The target is acylphosphatase from Marinoscillum.

Target sequence: MALEIRCFGKVQGVFFRASTKNLADDLKLKGWVQNEVEGSVLIHAEGDYKKLAELLEWSKEGPQFAVVNRVESWEAPDEDYPTFEIRQR

Starting minibinder sequence: MTYEEQLEKAEREFEKVKNEFPPANKEMLKEMLQYSRRLLKKVESLPPGSEKRIYQERKFMAALAMFKMAFEHLLIEARGGKTNIEKDM

Folding the sequences together gives this model.
Amino acid sequence: MALEIRCFGKVQGVFFRASTKNLADDLKLKGWVQNEVEGSVLIHAEGDYKKLAELLEWSKEGPQFAVVNRVESWEAPDEDYPTFEIRQR
Amino acid sequence: MTYEEQLEKAEREFEKVKNEFPPANKEMLKEMLQYSRRLLKKVESLPPGSEKRIYQERKFMAALAMFKMAFEHLLIEARGGKTNIEKDM
Repeated sequence: MALEIRCFGKVQGVFFRASTKNLADDLKLKGWVQNEVEGSVLIHAEGDYKKLAELLEWSKEGPQFAVVNRVESWEAPDEDYPTFEIRQR
Repeated sequence: MTYEEQLEKAEREFEKVKNEFPPANKEMLKEMLQYSRRLLKKVESLPPGSEKRIYQERKFMAALAMFKMAFEHLLIEARGGKTNIEKDM
């Protein structure tokens, strides 16, 4: 199962991507996280549905210095990524 | 190592070198440790083995990992080195 999550707010420059990767690795989720040009953070995560739900719940708060105002999520095609990586840009 | 021991180790390492950081970085790192301490207290308030406690344990470990990464990179920079910490933010 795959989920895409978009986080809006003060979410760039606050370790959001690094925190996402750390948690995804602990949950054994694969995919990627990246900053978007308009200021949001976009996550693509693949794995167990309970672990995906945990990542989604976490993303509503984010790391300590983040201010998450809104989260959007949707099912996405499974791309079978071998790892979870921070993508630039 | 227990969660308490891991956090105490991080606190001791910060205290050893805290005055090498520019004031803003020193304060940010201190706030990250204080936040990690609050999360650990939350973990300890929850029933052992509960799903809520397991979730809080992951939040604590993620926060501590973020401190360690920021600490390492900012210390290298304070000592005249160069890092890619902004790529992880």

All structures and binding effects here are computed predictions, not measurements.

Problem: Is the binder substitution Met89Gln likely to hurt the interaction with the target?

Solution: Yes, it is predicted to hurt, so the starting design remains the baseline. Met89 ends the binder's tail loop and rests against the target's Gly13 and Phe15. The variant has no reliable pose, but a polar amide plausibly suits that aromatic ring less well than methionine does.

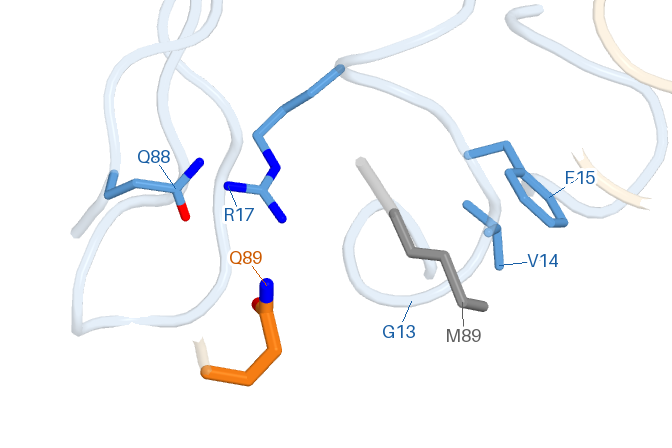
Met89Gln laid onto the earlier design's pose, with the old side chain gray, the new one orange, and target residues including Gly13 and Phe15 blue. Dashes in these pictures mark polar contacts in a single prediction; the text counts only contacts that most of the models share.

Problem: Which way does Ala65Leu shift affinity?

Solution: Downward; predicted affinity drops. Ala65, on binder helix 3, only grazes the target's Asn22. Leucine may be too bulky here, though the variant's placement is too uncertain to show a clash.

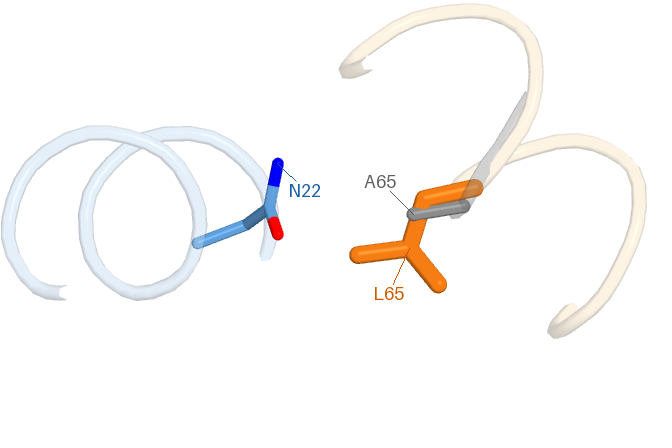
Ala65Leu beside the target's Asn22.

Problem: Does Met89Asp compromise binding relative to the baseline?

Solution: Yes, computed binding suffers, and no dependable complex emerges. Aspartate is short and charged, and probably a poor replacement for methionine's greasy surface against the target's Gly13 and Phe15.

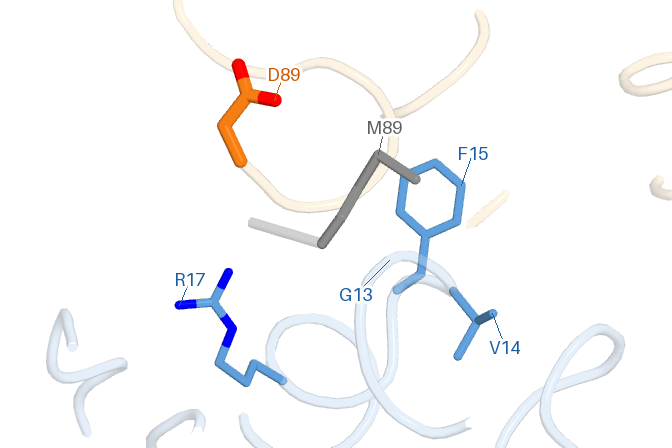
Met89Asp laid onto the earlier design's pose, near the target's Gly13, Val14, Phe15 and Arg17.

Problem: Does Met28Phe reduce how well the binder holds on?

Solution: Yes, the modelled hold is reduced. Met28, on binder helix 2, leans on Phe65 in a target loop. Two aromatic rings can pair well, but a rigid ring may not fit where flexible methionine does. There is no trustworthy pose to check this against.

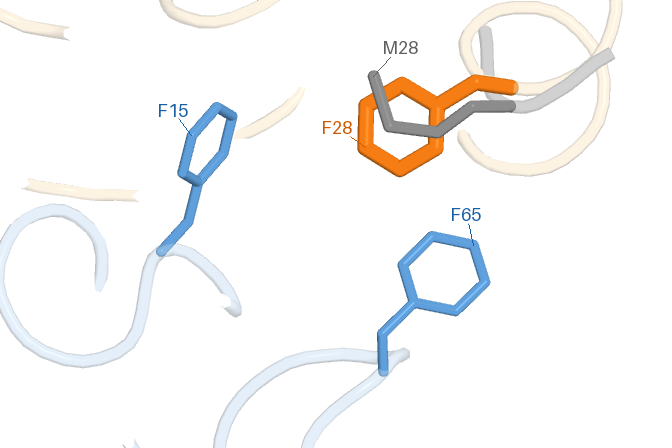
Met28Phe with the target's Phe15 and Phe65.

Problem: Is Glu86Lys likely to hurt the interaction?

Solution: Yes, it is expected to. Glu86, in the binder's tail, only brushes the target's Arg17. Reversing its charge could set up repulsion with that arginine, although the variant cannot be placed with confidence.

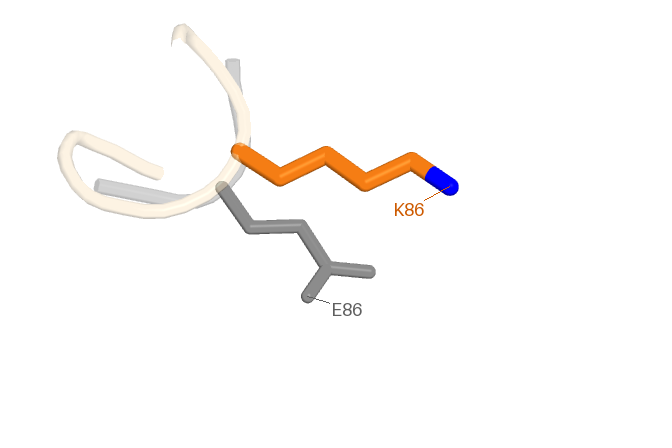
Glu86Lys, with no target residue close enough to draw.

Problem: In which direction does Tyr35Thr+Met66Thr move affinity?

Solution: Downward, by prediction, and the bound arrangement becomes uncertain. Tyr35 on binder helix 2 lies against the target's Gln64, while Met66 on helix 3 covers the target's Phe15, Ala18 and Ser19. Small, polar threonines probably sacrifice packing, but the loss cannot be assigned to either alone.

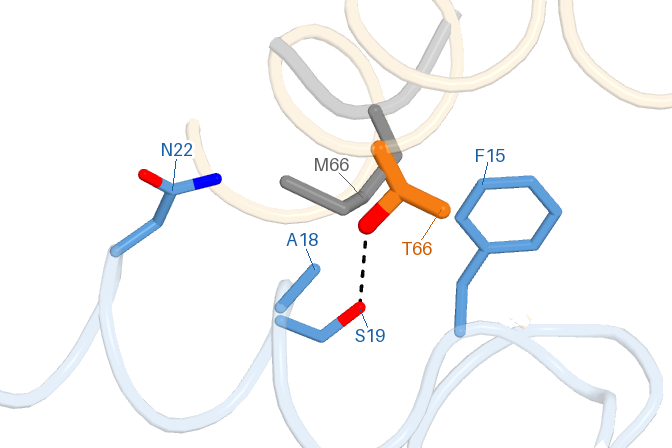
Met66Thr with the target's Phe15, Ala18, Ser19 and Asn22.

Problem: Does Glu31Gln+Met61Arg compromise binding relative to the baseline?

Solution: No, predicted binding improves greatly, and both substitutions enter the new baseline. On binder helix 3, Met61 hardly reaches the target's Asn22, whereas Arg61 forms a salt bridge, a pairing of opposite charges, with the target's Asp26. The binder's Arg58 now settles against Asp26 too.

On binder helix 2, Gln31 keeps the backbone hydrogen bond that Glu31 makes with the target's Gln64. The new bridge is the most visible change, but this variant cannot separate the two contributions.

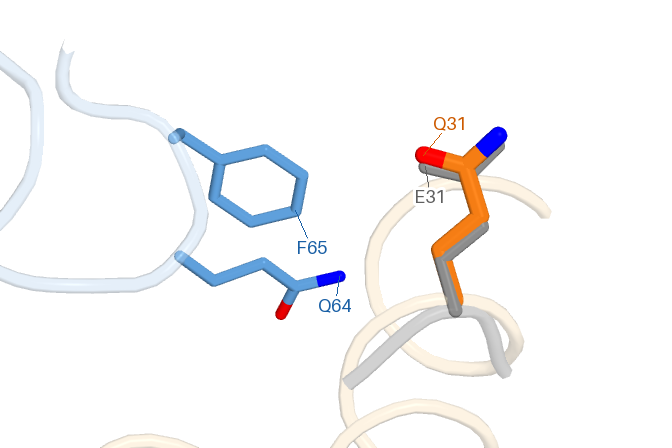
Glu31Gln with the target's Gln64 and Phe65.

Problem: Does Met89Gln loosen the hold of this new baseline?

Solution: Yes, the predicted hold is far weaker, again with no reliable pose. The gains on the helices apparently cannot make up for removing the methionine that meets the target's Gly13 and Phe15.

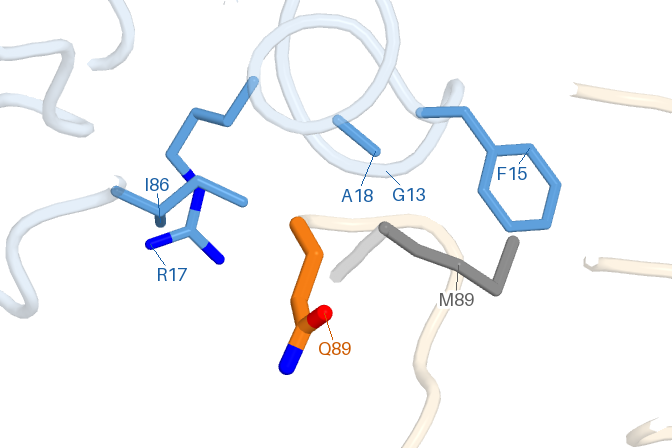
Met89Gln among the target's Gly13, Phe15, Arg17, Ala18 and Ile86.

Problem: Is Arg58Tyr likely to harm the interaction?

Solution: Yes, the computed harm is large. Arg58, on binder helix 3, lies across the target's Leu23, Asp26 and Leu27 and forms a salt bridge with its Glu54, despite the target's positive Lys51 nearby. The variant's placement is unresolved, but tyrosine presumably cannot match a flexible stem for the leucines combined with a positive tip for the acids.

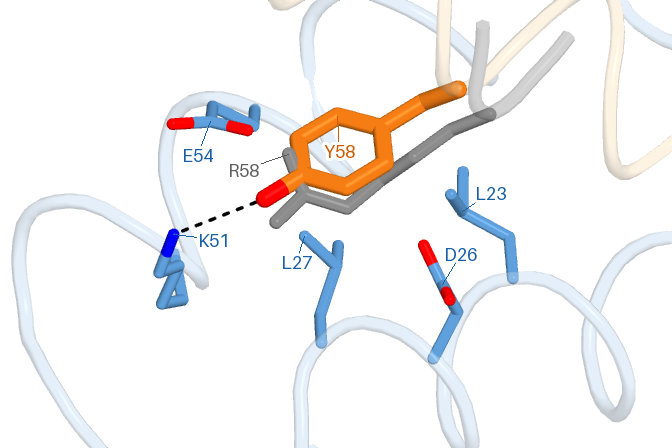
Arg58Tyr with the target's Leu23, Asp26, Leu27, Lys51 and Glu54.

Problem: Which way does Met89Gly push affinity?

Solution: Sharply downward, according to the prediction, with no convincing complex. Glycine leaves no side chain to set against the target's Gly13 and Phe15, and it may also make the binder's tail floppier.

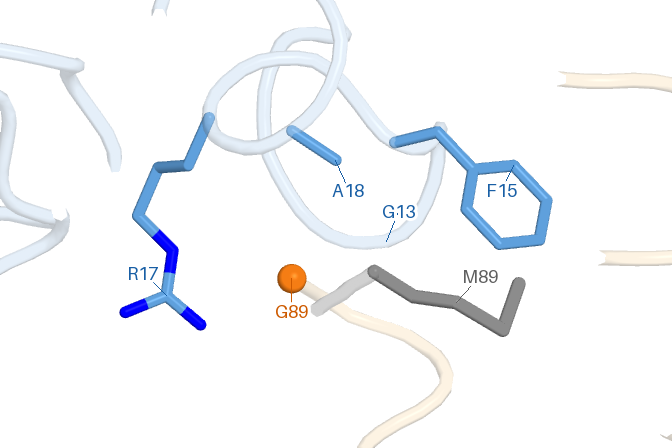
Met89Gly near the target's Gly13, Phe15, Arg17 and Ala18.

Problem: Does Lys59His compromise binding?

Solution: Yes, modelled binding is much worse. Lys59, on binder helix 3, forms a salt bridge with the target's Glu61. Histidine, shorter and mostly neutral, rests against the target's Trp58 instead, and the binder's Met66 loses contact with the target's Phe15. The new ring contact seems a poor trade for the charge pair.

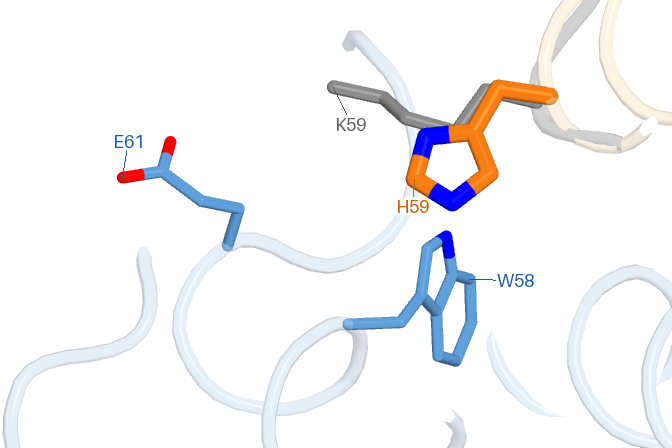
Lys59His with the target's Trp58 and Glu61.

Problem: Does Tyr35Gln reduce the binder's grip?

Solution: Yes, the expected grip is greatly reduced. Glutamine still touches the target's Gln64, as tyrosine does, but the binder's Met66 slips off the target's Phe15. The broad ring may help seat the binder, though the contacts do not fully explain so large a drop.

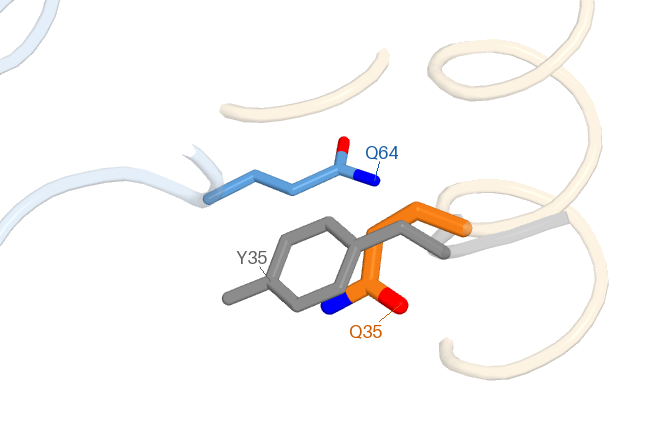
Tyr35Gln beside the target's Gln64.

Problem: Is Glu86His likely to hurt the interaction?

Solution: No, the predicted interaction stays about the same, and the baseline keeps Glu86. Either residue only skims the target's Arg17. The binder's Arg58 gains a salt bridge with the target's Asp26, without evident benefit. A negative charge at binder position 86 thus looks dispensable, and lysine's earlier trouble may lie in its positive one.

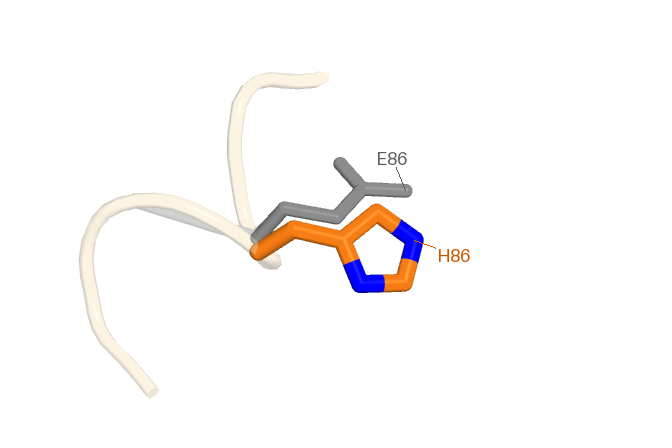
Glu86His, with no target residue near enough to show.

Problem: In which direction does Arg61Ser shift affinity?

Solution: Downward; computed affinity falls steeply. Serine gives up the salt bridge to the target's Asp26 and barely reaches its Asn22. The binder's Arg58 picks up a bridge to Asp26, yet this does not rescue the variant. Since Gln31 is still present, the result shows that Arg61 matters in its own right.

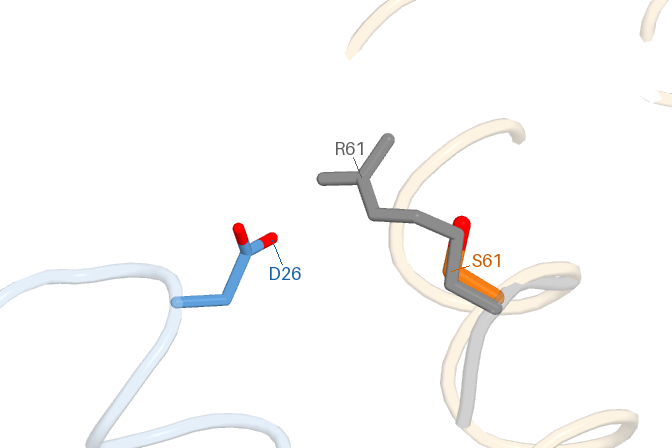
Arg61Ser with the target's Asp26.

Problem: Does Met28Ala+Met89Ala compromise binding relative to the baseline?

Solution: Yes, predicted binding is far poorer, and the pose is unreliable. Met28 normally meets the target's Phe65, and Met89 its Gly13 and Phe15. Alanine is probably too short to cover these surfaces, although each substitution's share of the loss is unknown.

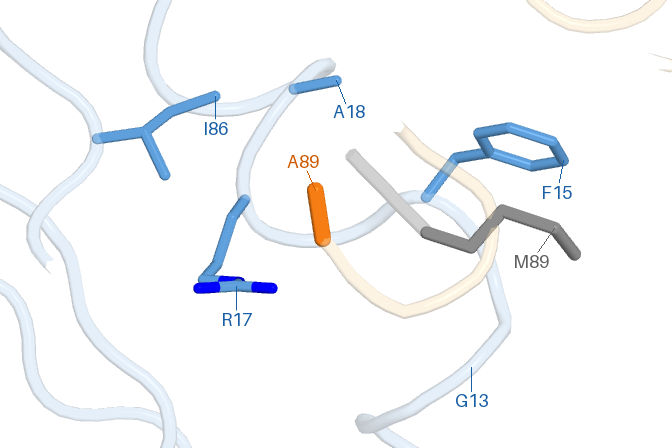
Met89Ala among the target's Gly13, Phe15, Arg17, Ala18 and Ile86.

Problem: Does Asp88Tyr reduce how well the binder holds on?

Solution: No, the modelled hold becomes firmer, and Tyr88 joins the baseline. In the binder's tail, Asp88 makes only glancing contact with the target's Phe15, Arg17, Ala18 and Ile86. Tyrosine sits against Ala18, and its ring probably covers that small nonpolar side chain better than a charged group can.

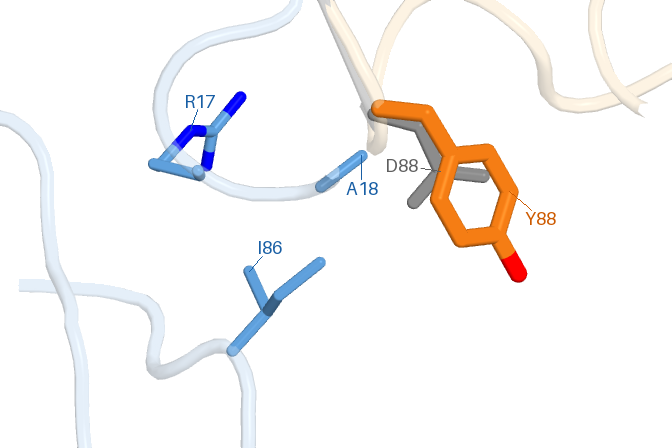
Asp88Tyr with the target's Arg17, Ala18 and Ile86.

Problem: Is Met66Val likely to hurt the interaction?

Solution: No, it is predicted to help, and Val66 is carried forward. In the current baseline, Met66 touches only Ala18 and Ser19 on the target, while valine contacts Phe15 as well. Elsewhere, the binder's Lys87 gains contact with the target's Ile86, and the binder's Arg58 loses its packing against the target's Glu54 but keeps the salt bridge.

A compact hydrophobic side chain seems to fit this spot. Similarly shaped threonine appears in an earlier losing variant, but it is polar and comes paired with Tyr35Thr there.

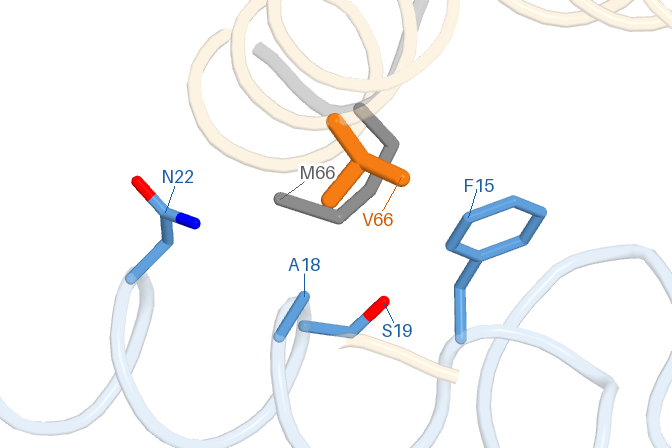
Met66Val with the target's Phe15, Ala18, Ser19 and Asn22.

Problem: Which way does Arg61Val move affinity?

Solution: Downward; expected affinity drops, so Arg61 stays. Valine loses the salt bridge to the target's Asp26 and makes no lasting target contact. Like methionine and serine, it lacks the positive charge that this position appears to reward.

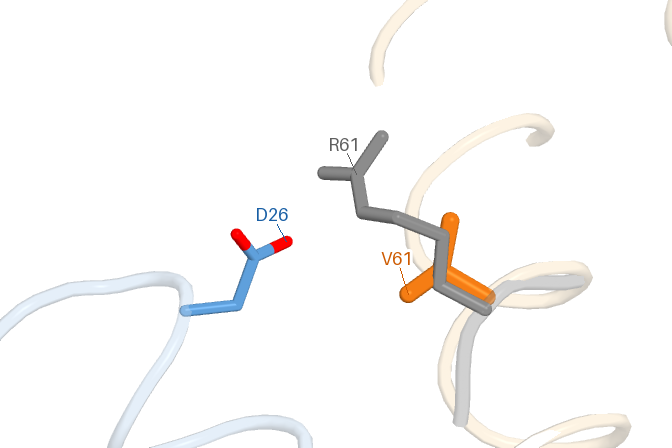
Arg61Val with the target's Asp26.

The best design of the series carries Glu31Gln+Met61Arg+Met66Val+Asp88Tyr. It has a confidently modelled interface and is predicted to bind far better than the start.

Final sequence: MTYEEQLEKAEREFEKVKNEFPPANKEMLKQMLQYSRRLLKKVESLPPGSEKRIYQERKFRAALAVFKMAFEHLLIEARGGKTNIEKYM

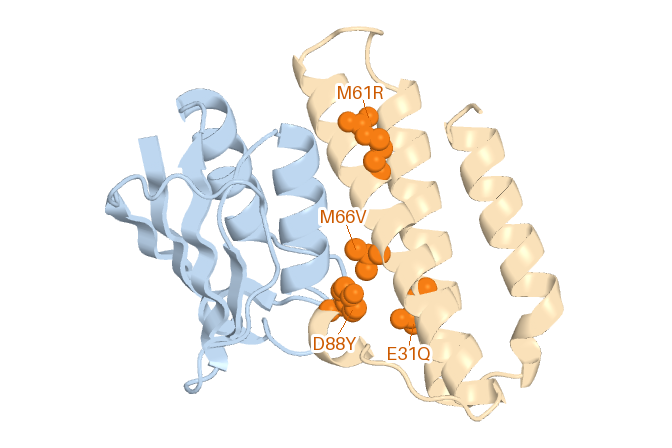
The whole final complex, with the target pale blue, the binder pale orange, and side chains that differ from the start as orange spheres.

So what does this target want? The predictions favor long, positive side chains on binder helix 3, facing the acids of the target's helices. Binder Arg58 pairs with target Glu54, binder Lys59 with target Glu61, and binder Arg61 with target Asp26.

Around the target's Gly13, Phe15 and Ala18, they favor nonpolar cover from the binder: compact valine at 66, an aromatic ring at 88 and flexible methionine at 89. The binder's Met69, Ala70 and Ile85 also meet Phe15, though no variant tests them, and backbone hydrogen bonds tie the tail to the target's Gly13, Arg17 and Ala18. Against the target's Gln64 and Phe65, the favored helix 2 keeps methionine at 28 and tyrosine at 35, alongside Met32 and a Gln31 whose separate value is unknown.

The predictions argue against removing any of those three positive charges, putting a polar residue or glycine at binder position 89, or trading the ring at 35 for glutamine. Judged on the starting design, they also disfavor phenylalanine at 28, leucine at 65 and lysine at 86.